Student: Which surface of the target, a universal stress protein from Pseudomonadota, does this nanobody cover?

Target sequence: MYKHILVPVDGSDLSTKSFREGVELAKAIGARVTAVSVVIASHAPRGAGTAMLGKHVLEDAAEEYLKGVAAIAREAGVAVETFYVVGDSPHEEIIAAAKARGCDLICMGSHGRSLLAGLFLGNEAASVITGCRIPVLIIR

Starting nanobody: EVQLVESGGGLVQAGGSLRLSCVASGITIKFLPFAWYRQPPGNERDWVATIGPKRIDYADSVKGRFTVSRDNAKNTLYLQMNSLEPEDTATYYCWDILNQIWGQGTLVTVSS

Structure prediction before any mutation:
Amino acid sequence: MYKHILVPVDGSDLSTKSFREGVELAKAIGARVTAVSVVIASHAPRGAGTAMLGKHVLEDAAEEYLKGVAAIAREAGVAVETFYVVGDSPHEEIIAAAKARGCDLICMGSHGRSLLAGLFLGNEAASVITGCRIPVLIIR
Amino acid sequence: EVQLVESGGGLVQAGGSLRLSCVASGITIKFLPFAWYRQPPGNERDWVATIGPKRIDYADSVKGRFTVSRDNAKNTLYLQMNSLEPEDTATYYCWDILNQIWGQGTLVTVSS
């Protein structure tokens, strides 16, 4: 039986849905949940001469939507922990977070904020599945 | 699907004001970071302003003249542009930073 579920979140509706599904599973089996967000600093606005300042807007956003998902878990009576990391490779950071926290399940959306045309699995999810042996529950 | 639709552009004389709107659908804007960019004719898009959950930042060229705000009930971002100059002539875009999605743009022309 799973004891600690990692749920990557990125502020999208699908990631919030995957978090809700992870919480419902955790509630049913008595597991705890960790939400992790990967902040990619290069996505920050440019042209201001303030790349560091732009990174802070992304970190602030991550803090806010992590607070939002934490509230979902607490309302359900599920133990929750949240954090973000700054990194260039979301799947590598997700795998590292799962290993560092002793997570035995990763529950994640089938794709991130956008999916290329067609019904392919998004790059993040595919890379997590192929990059570690921790079981992955994909939410569609 | 996330969509951003800008409106409110038009022709205005130097010294005038305009307010642009960016209506978001498929996403709730309340805690998310957005930016305004502009593309002068024949030029690249230039950053104008960023609105995050905690702070708003402006390009030096627009500080004191432009104000960004959001109305969470209408799921809408605004760019209030005062003291417009001919150099402000551009197509203005809103940009969803996290989703990397642009609106279609709204044209602002400032005549001398």

Tutor: It covers a helical stretch and neighboring loops, including target Pro45, Val57, Asp60 and Arg113. Numbering runs sequentially along each chain, without an antibody scheme. All structures and binding outcomes here come from computation, not experiment.

Student: What do the nanobody mutations Lys54 to Tyr and Trp95 to Leu do?

Tutor: Computed binding holds steady, so neither is kept. Position 54 trades salt bridges with target Asp60 and Glu63 for a hydrogen bond to Glu64, while Leu95 loses tryptophan's contact with target Pro45.

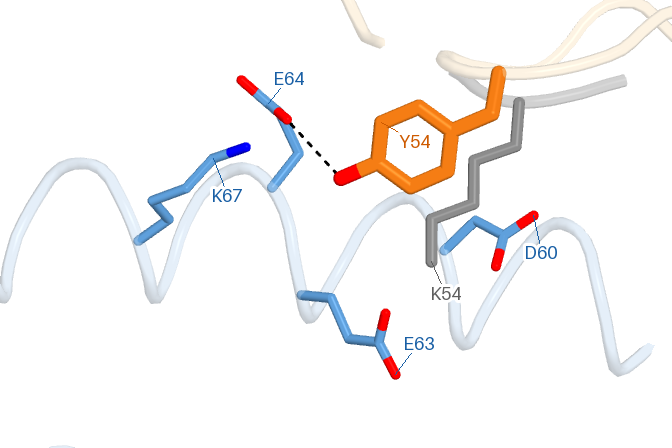
Lys54 to Tyr near target Asp60, Glu63 and Glu64, with the old side chain gray, the new orange and target residues blue. Each close-up shows one of several predicted models, with close polar atoms joined by dashes; the text counts only contacts that most of the models share.

Student: And Leu32 to Lys with Gly52 to Tyr?

Tutor: Computed binding goes down sharply, and the starting design stays. No reliable pose emerges. Gly52 lies against target Val57, so a bulky ring may not fit.

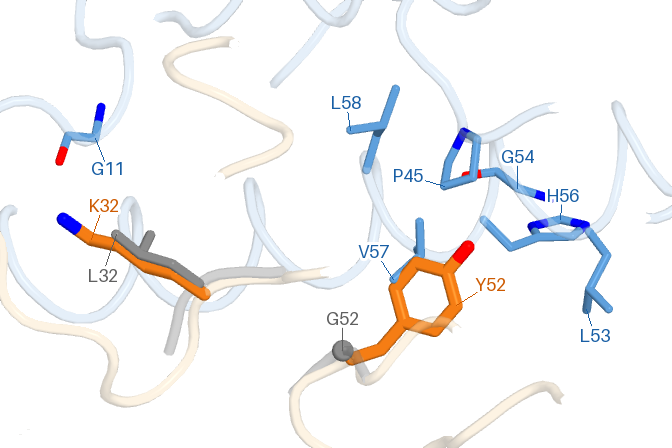
Gly52 to Tyr and Leu32 to Lys, overlaid on the earlier pose, with target Gly11 and Val57.

Student: What about Pro53 to Ser, Ile97 to Tyr and Asn99 to Asp?

Tutor: Computed binding goes up, making this the working design. In CDR3, Asp99 adds a salt bridge to target Arg113, and Tyr97 meets target Ala44 and Val57 instead of Pro45 and Leu58. Ser53 only grazes the acidic residues that proline rests against. Charge pairing and the larger ring plausibly help, though neither is tested alone.

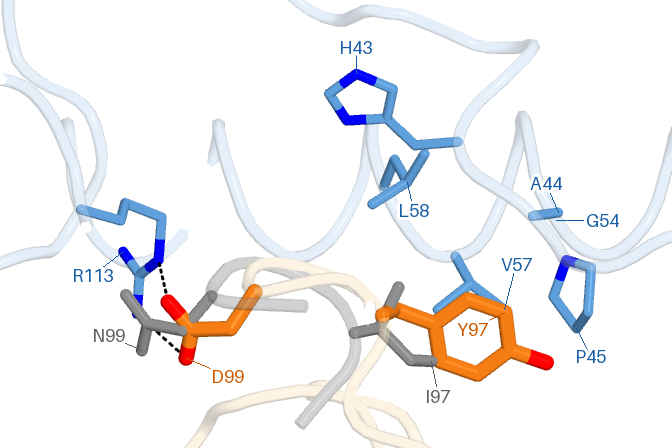
Ile97 to Tyr and Asn99 to Asp with target Ala44, Val57 and Arg113.

Student: Phe31 to Leu, Tyr97 to Pro and Leu98 to Gly?

Tutor: Computed binding goes down, so all are dropped. The old side chains lie against target Glu64, Ala44, Val57 and Arg113. In a shifted pose, Leu31 and Pro97 merely brush the surface, and Gly98's backbone hydrogen bond to target His43 apparently cannot compensate.

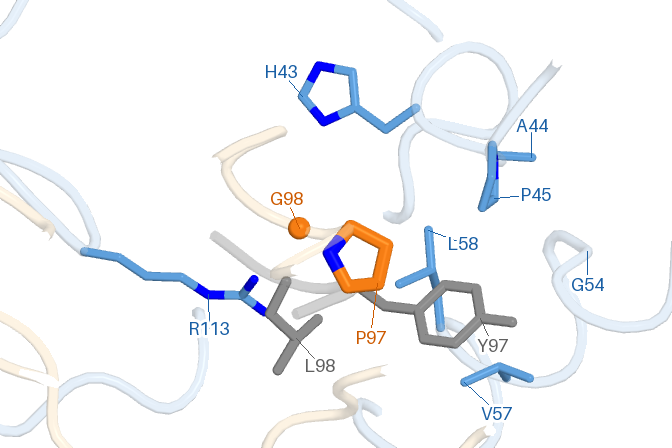
Tyr97 to Pro and Leu98 to Gly with target His43, Val57 and Arg113.

Student: How do Pro33 to Leu, Thr50 to Ser and Tyr97 to Asn fare?

Tutor: They send computed binding down and are discarded. The nanobody shifts, with Leu33 and Ser50 reaching target Leu53. Asn97 hydrogen-bonds to target His43 but gives up tyrosine's packing on Ala44 and Val57, a possible cause.

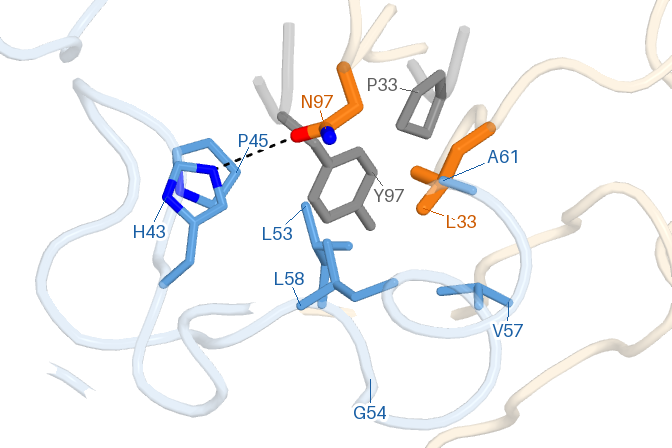
Tyr97 to Asn and Pro33 to Leu with target His43, Leu53 and Val57.

Student: Gly52 to Ser and Asp57 to Met, both in CDR2?

Tutor: Computed binding is essentially unchanged, and the working design stands. Ser52 adds a hydrogen bond to target Asp60 without evident benefit, and Met57 touches target Leu53 as aspartate does.

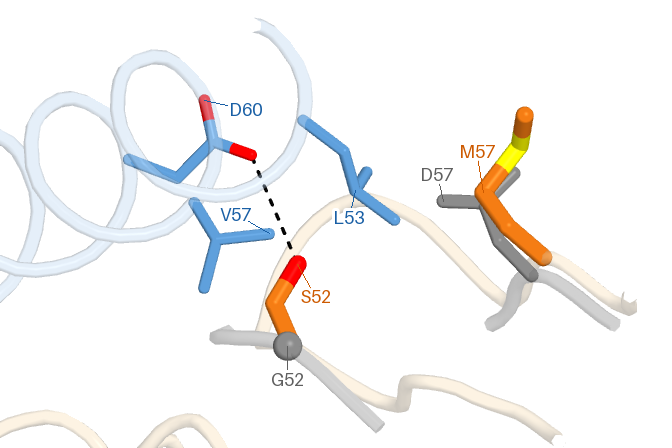
Asp57 to Met and Gly52 to Ser with target Leu53, Val57 and Asp60.

Student: Thr28 to Ser and Phe34 to Leu, in CDR1?

Tutor: Computed binding stays level, so neither is adopted. The pose moves, but neither position has a lasting target contact before or after.

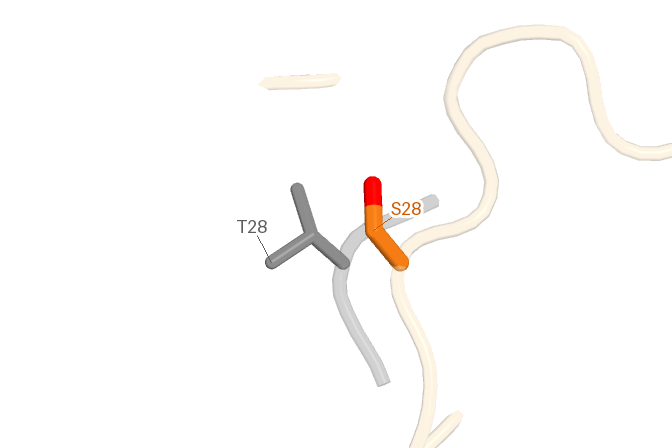
Thr28 to Ser, with no target residue near enough to draw.

Student: What happens with Leu32 to Tyr and Asp57 to Met?

Tutor: Computed binding goes up, and both join the working design. Where leucine skims target Arg113, Tyr32 hydrogen-bonds to the backbone of target Gly11. Met57 stays on target Leu53. Elsewhere, Phe31 reaches target Tyr65 and Arg55 pairs with target Asp60. Since Met57 also appears in a neutral trial, Tyr32 seems the likelier contributor.

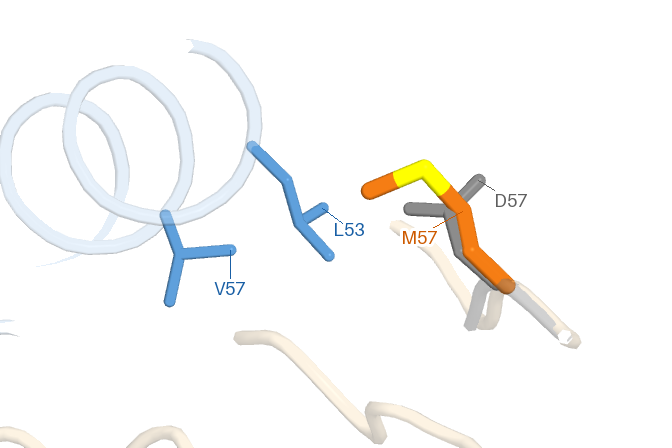
Asp57 to Met beside target Leu53 and Val57.

Student: Lys30 to Ser, Phe34 to Leu and Gly52 to Ser?

Tutor: Together they take computed binding up, and all carry forward. Unlike glycine, Ser52 nestles against target Val57 and hydrogen-bonds to Asp60. Phe31 gains target Ala61, while Tyr32's hydrogen bond moves to target Arg113. Positions 30 and 34 make no steady contact. Ser52 and Leu34 each appear in earlier neutral trials, so the gain may depend on context.

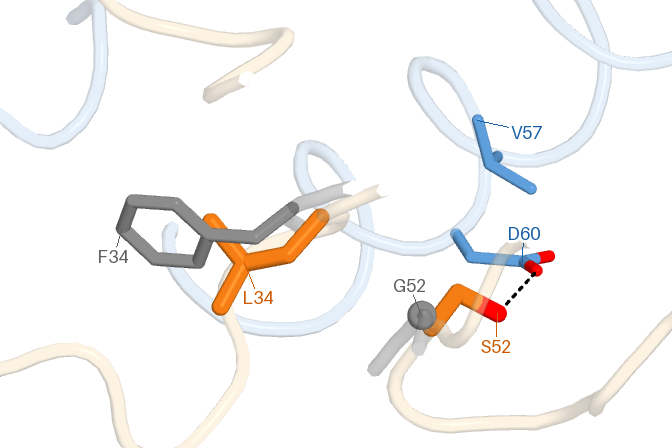
Gly52 to Ser and Phe34 to Leu with target Val57 and Asp60.

Student: How about Phe31 to Pro, Ser52 to Gly and Tyr97 to Ile?

Tutor: Computed binding goes far down, and none is kept. Pro31 loses the ring's contacts with target Ala61, Glu64 and Tyr65, and Gly52 loses the bond to target Asp60. Tyr97 by now spans target Ala44, Pro45, Gly54, Val57 and Leu58, whereas isoleucine reaches only Pro45 and Leu58. Thinner packing probably contributes.

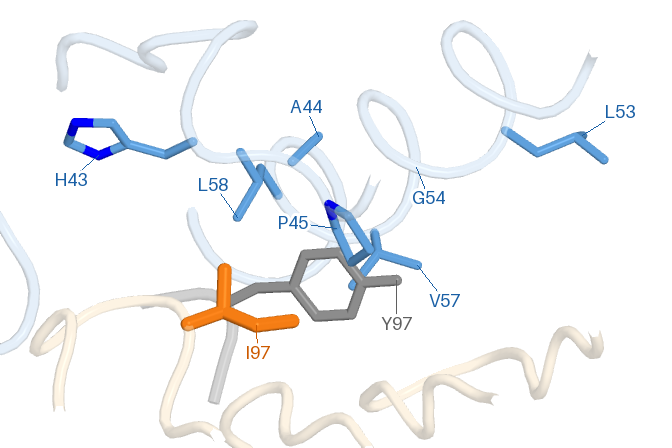
Tyr97 to Ile among target Ala44, Pro45, Val57 and Leu58.

Student: Ser30 to Lys, Phe31 to Gly and Tyr32 to Arg?

Tutor: This trial drives computed binding steeply down and is set aside. Gly31 leaves the target helix uncovered, and Arg32 replaces a hydrogen bond to target Arg113 with a nearby positive charge, presumably repulsive. Position 30 remains out of contact.

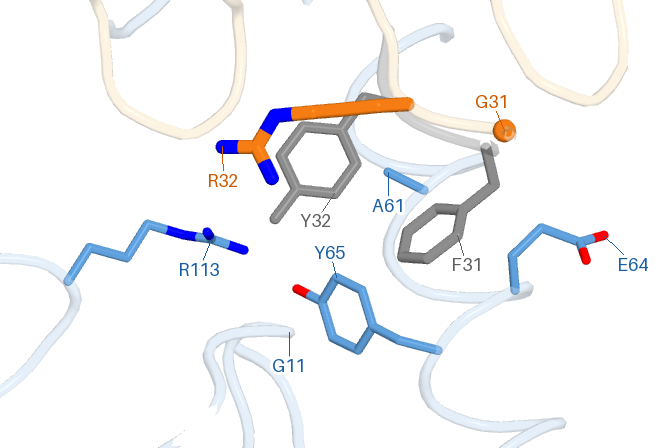
Phe31 to Gly and Tyr32 to Arg with target Ala61, Tyr65 and Arg113.

Student: And Ser30 to Lys, Ser52 to Gly and Ser53 to Ala?

Tutor: Computed binding goes down, so the serines stay. Ala53 preserves the contact with target Glu64, and Lys30 makes none. The likelier cost is losing Ser52's hold on target Val57 and Asp60, along with Phe31's on target Ala61 and Tyr65.

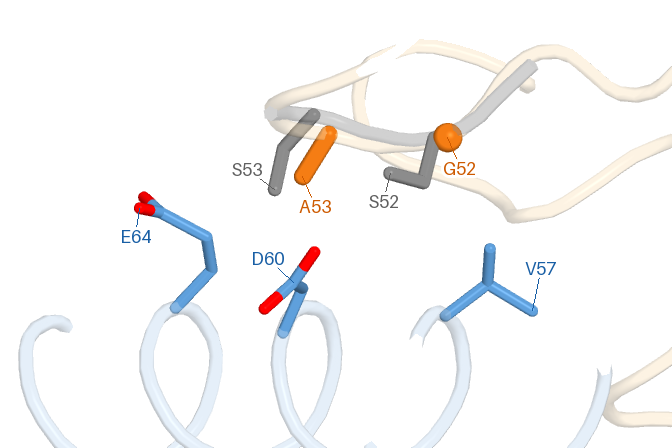
Ser53 to Ala and Ser52 to Gly with target Val57, Asp60 and Glu64.

Student: Tyr32 to Phe, Ser53 to Lys and Tyr97 to Arg?

Tutor: Computed binding goes down heavily, leaving the working design in place. With no dependable pose, reasons are tentative: Phe32 lacks a hydroxyl for target Arg113, and Arg97 brings charge to a largely nonpolar patch. Whether Lys53 pairs with target Glu64 is unknown.

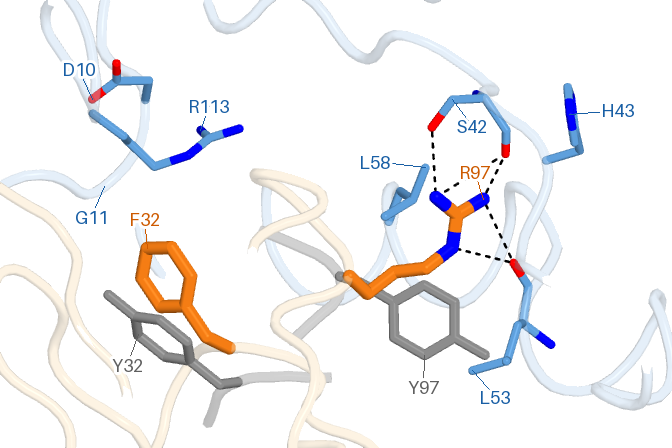
Tyr97 to Arg and Tyr32 to Phe with target Gly11, Leu58 and Arg113.

Student: What of Trp95 to Phe, Leu98 to Tyr and Asp99 to Glu?

Tutor: Computed binding goes a long way down, and they are rejected. The originals engage target Pro45, Ala61 and Arg113. The variant cannot be placed reliably, so contacts offer no explanation, though CDR3 may be sensitive to side-chain size.

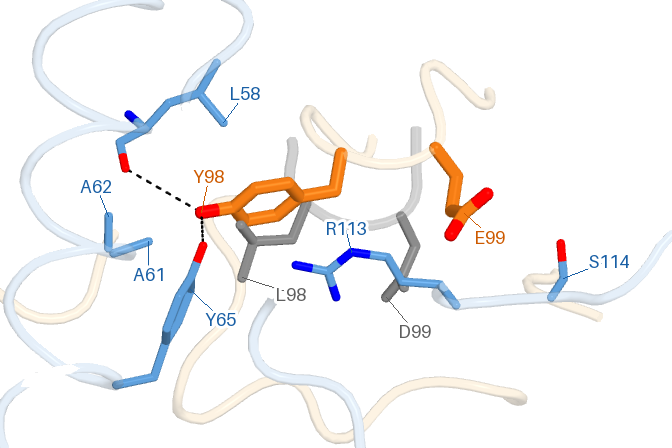
Leu98 to Tyr and Asp99 to Glu with target Ala61, Tyr65 and Arg113.

Student: Trp95 to Ile with Asp99 to Arg?

Tutor: The pair pushes computed binding far down and is dropped. The pose is again uncertain. Arg99 would turn a salt bridge with target Arg113 into a meeting of like charges, and isoleucine offers target Pro45 less surface.

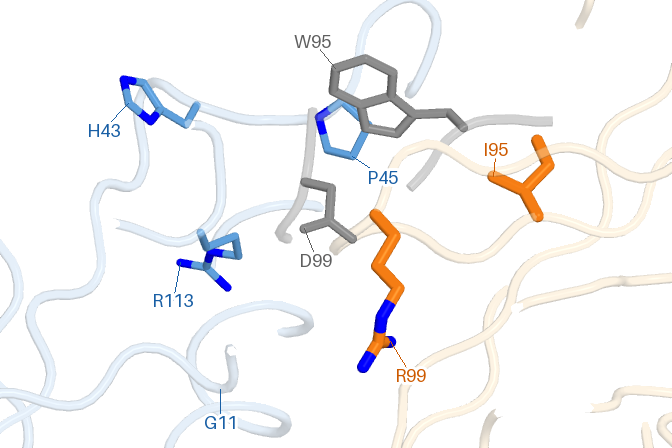
Asp99 to Arg and Trp95 to Ile with target Pro45 and Arg113.

Student: Tyr32 to Asp, Leu98 to Trp and Gln100 to His?

Tutor: Computed binding goes down greatly, so none carries forward. Asp32 forms a salt bridge with target Arg113, Trp98 extends to target residues including Asp10, Val39 and Tyr65, and position 100 switches its hydrogen bond from target His43 to the Ile40 backbone. But the pose shifts and Phe31 loses its helix contacts, which may outweigh those additions.

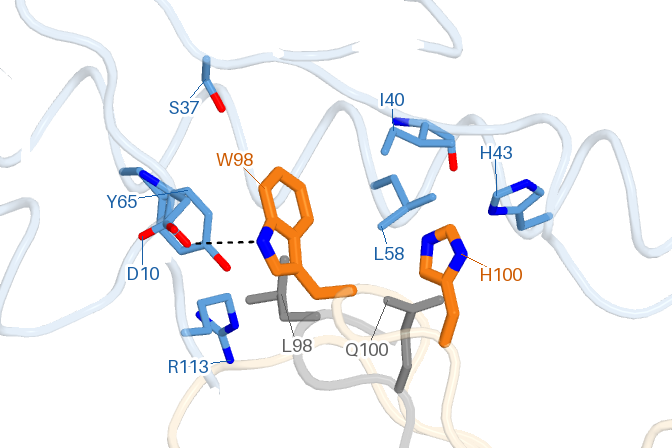
Leu98 to Trp and Gln100 to His with target Asp10, Ile40, His43 and Tyr65.

Student: Which design is best overall?

Tutor: The working design from the ninth trial, whose computed binding is far above the start. It carries Ser30, Tyr32, Leu34, Ser52, Ser53, Met57, Tyr97 and Asp99.

Its sequence: EVQLVESGGGLVQAGGSLRLSCVASGITISFYPLAWYRQPPGNERDWVATISSKRIMYADSVKGRFTVSRDNAKNTLYLQMNSLEPEDTATYYCWDYLDQIWGQGTLVTVSS

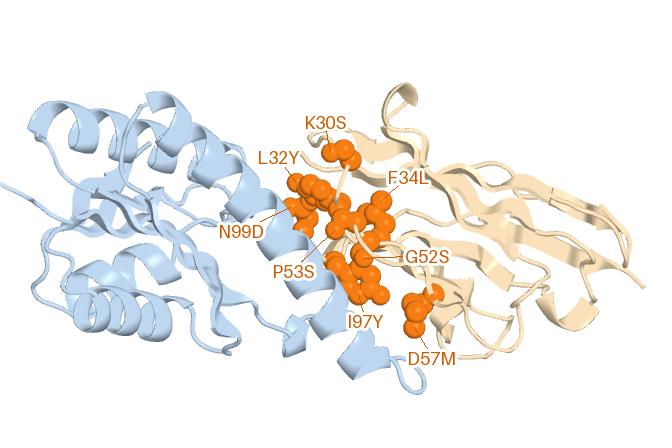
The final complex, with the target pale blue, the nanobody pale orange and side chains that differ from the start as orange spheres.

Student: So what does this target want from a binder?

Tutor: Because mutations come in groups, individual roles are inferred. The predictions favor aromatic rings at binder positions 31 and 97: phenylalanine over target Ala61 and Tyr65, and tyrosine between target Pro45 and Val57. Around target Arg113, they favor a hydrogen-bonding Tyr32, a nonpolar Leu98 and an acidic Asp99. Target Asp60 and Glu63 suit a small polar Ser52 with basic Lys54 and Arg55 nearby, while Trp95 covers target Pro45. The predictions argue against positive charge facing target Arg113, bulk at binder position 52, stripping the rings from 31 or 97, and adding contacts at the price of displacing existing ones.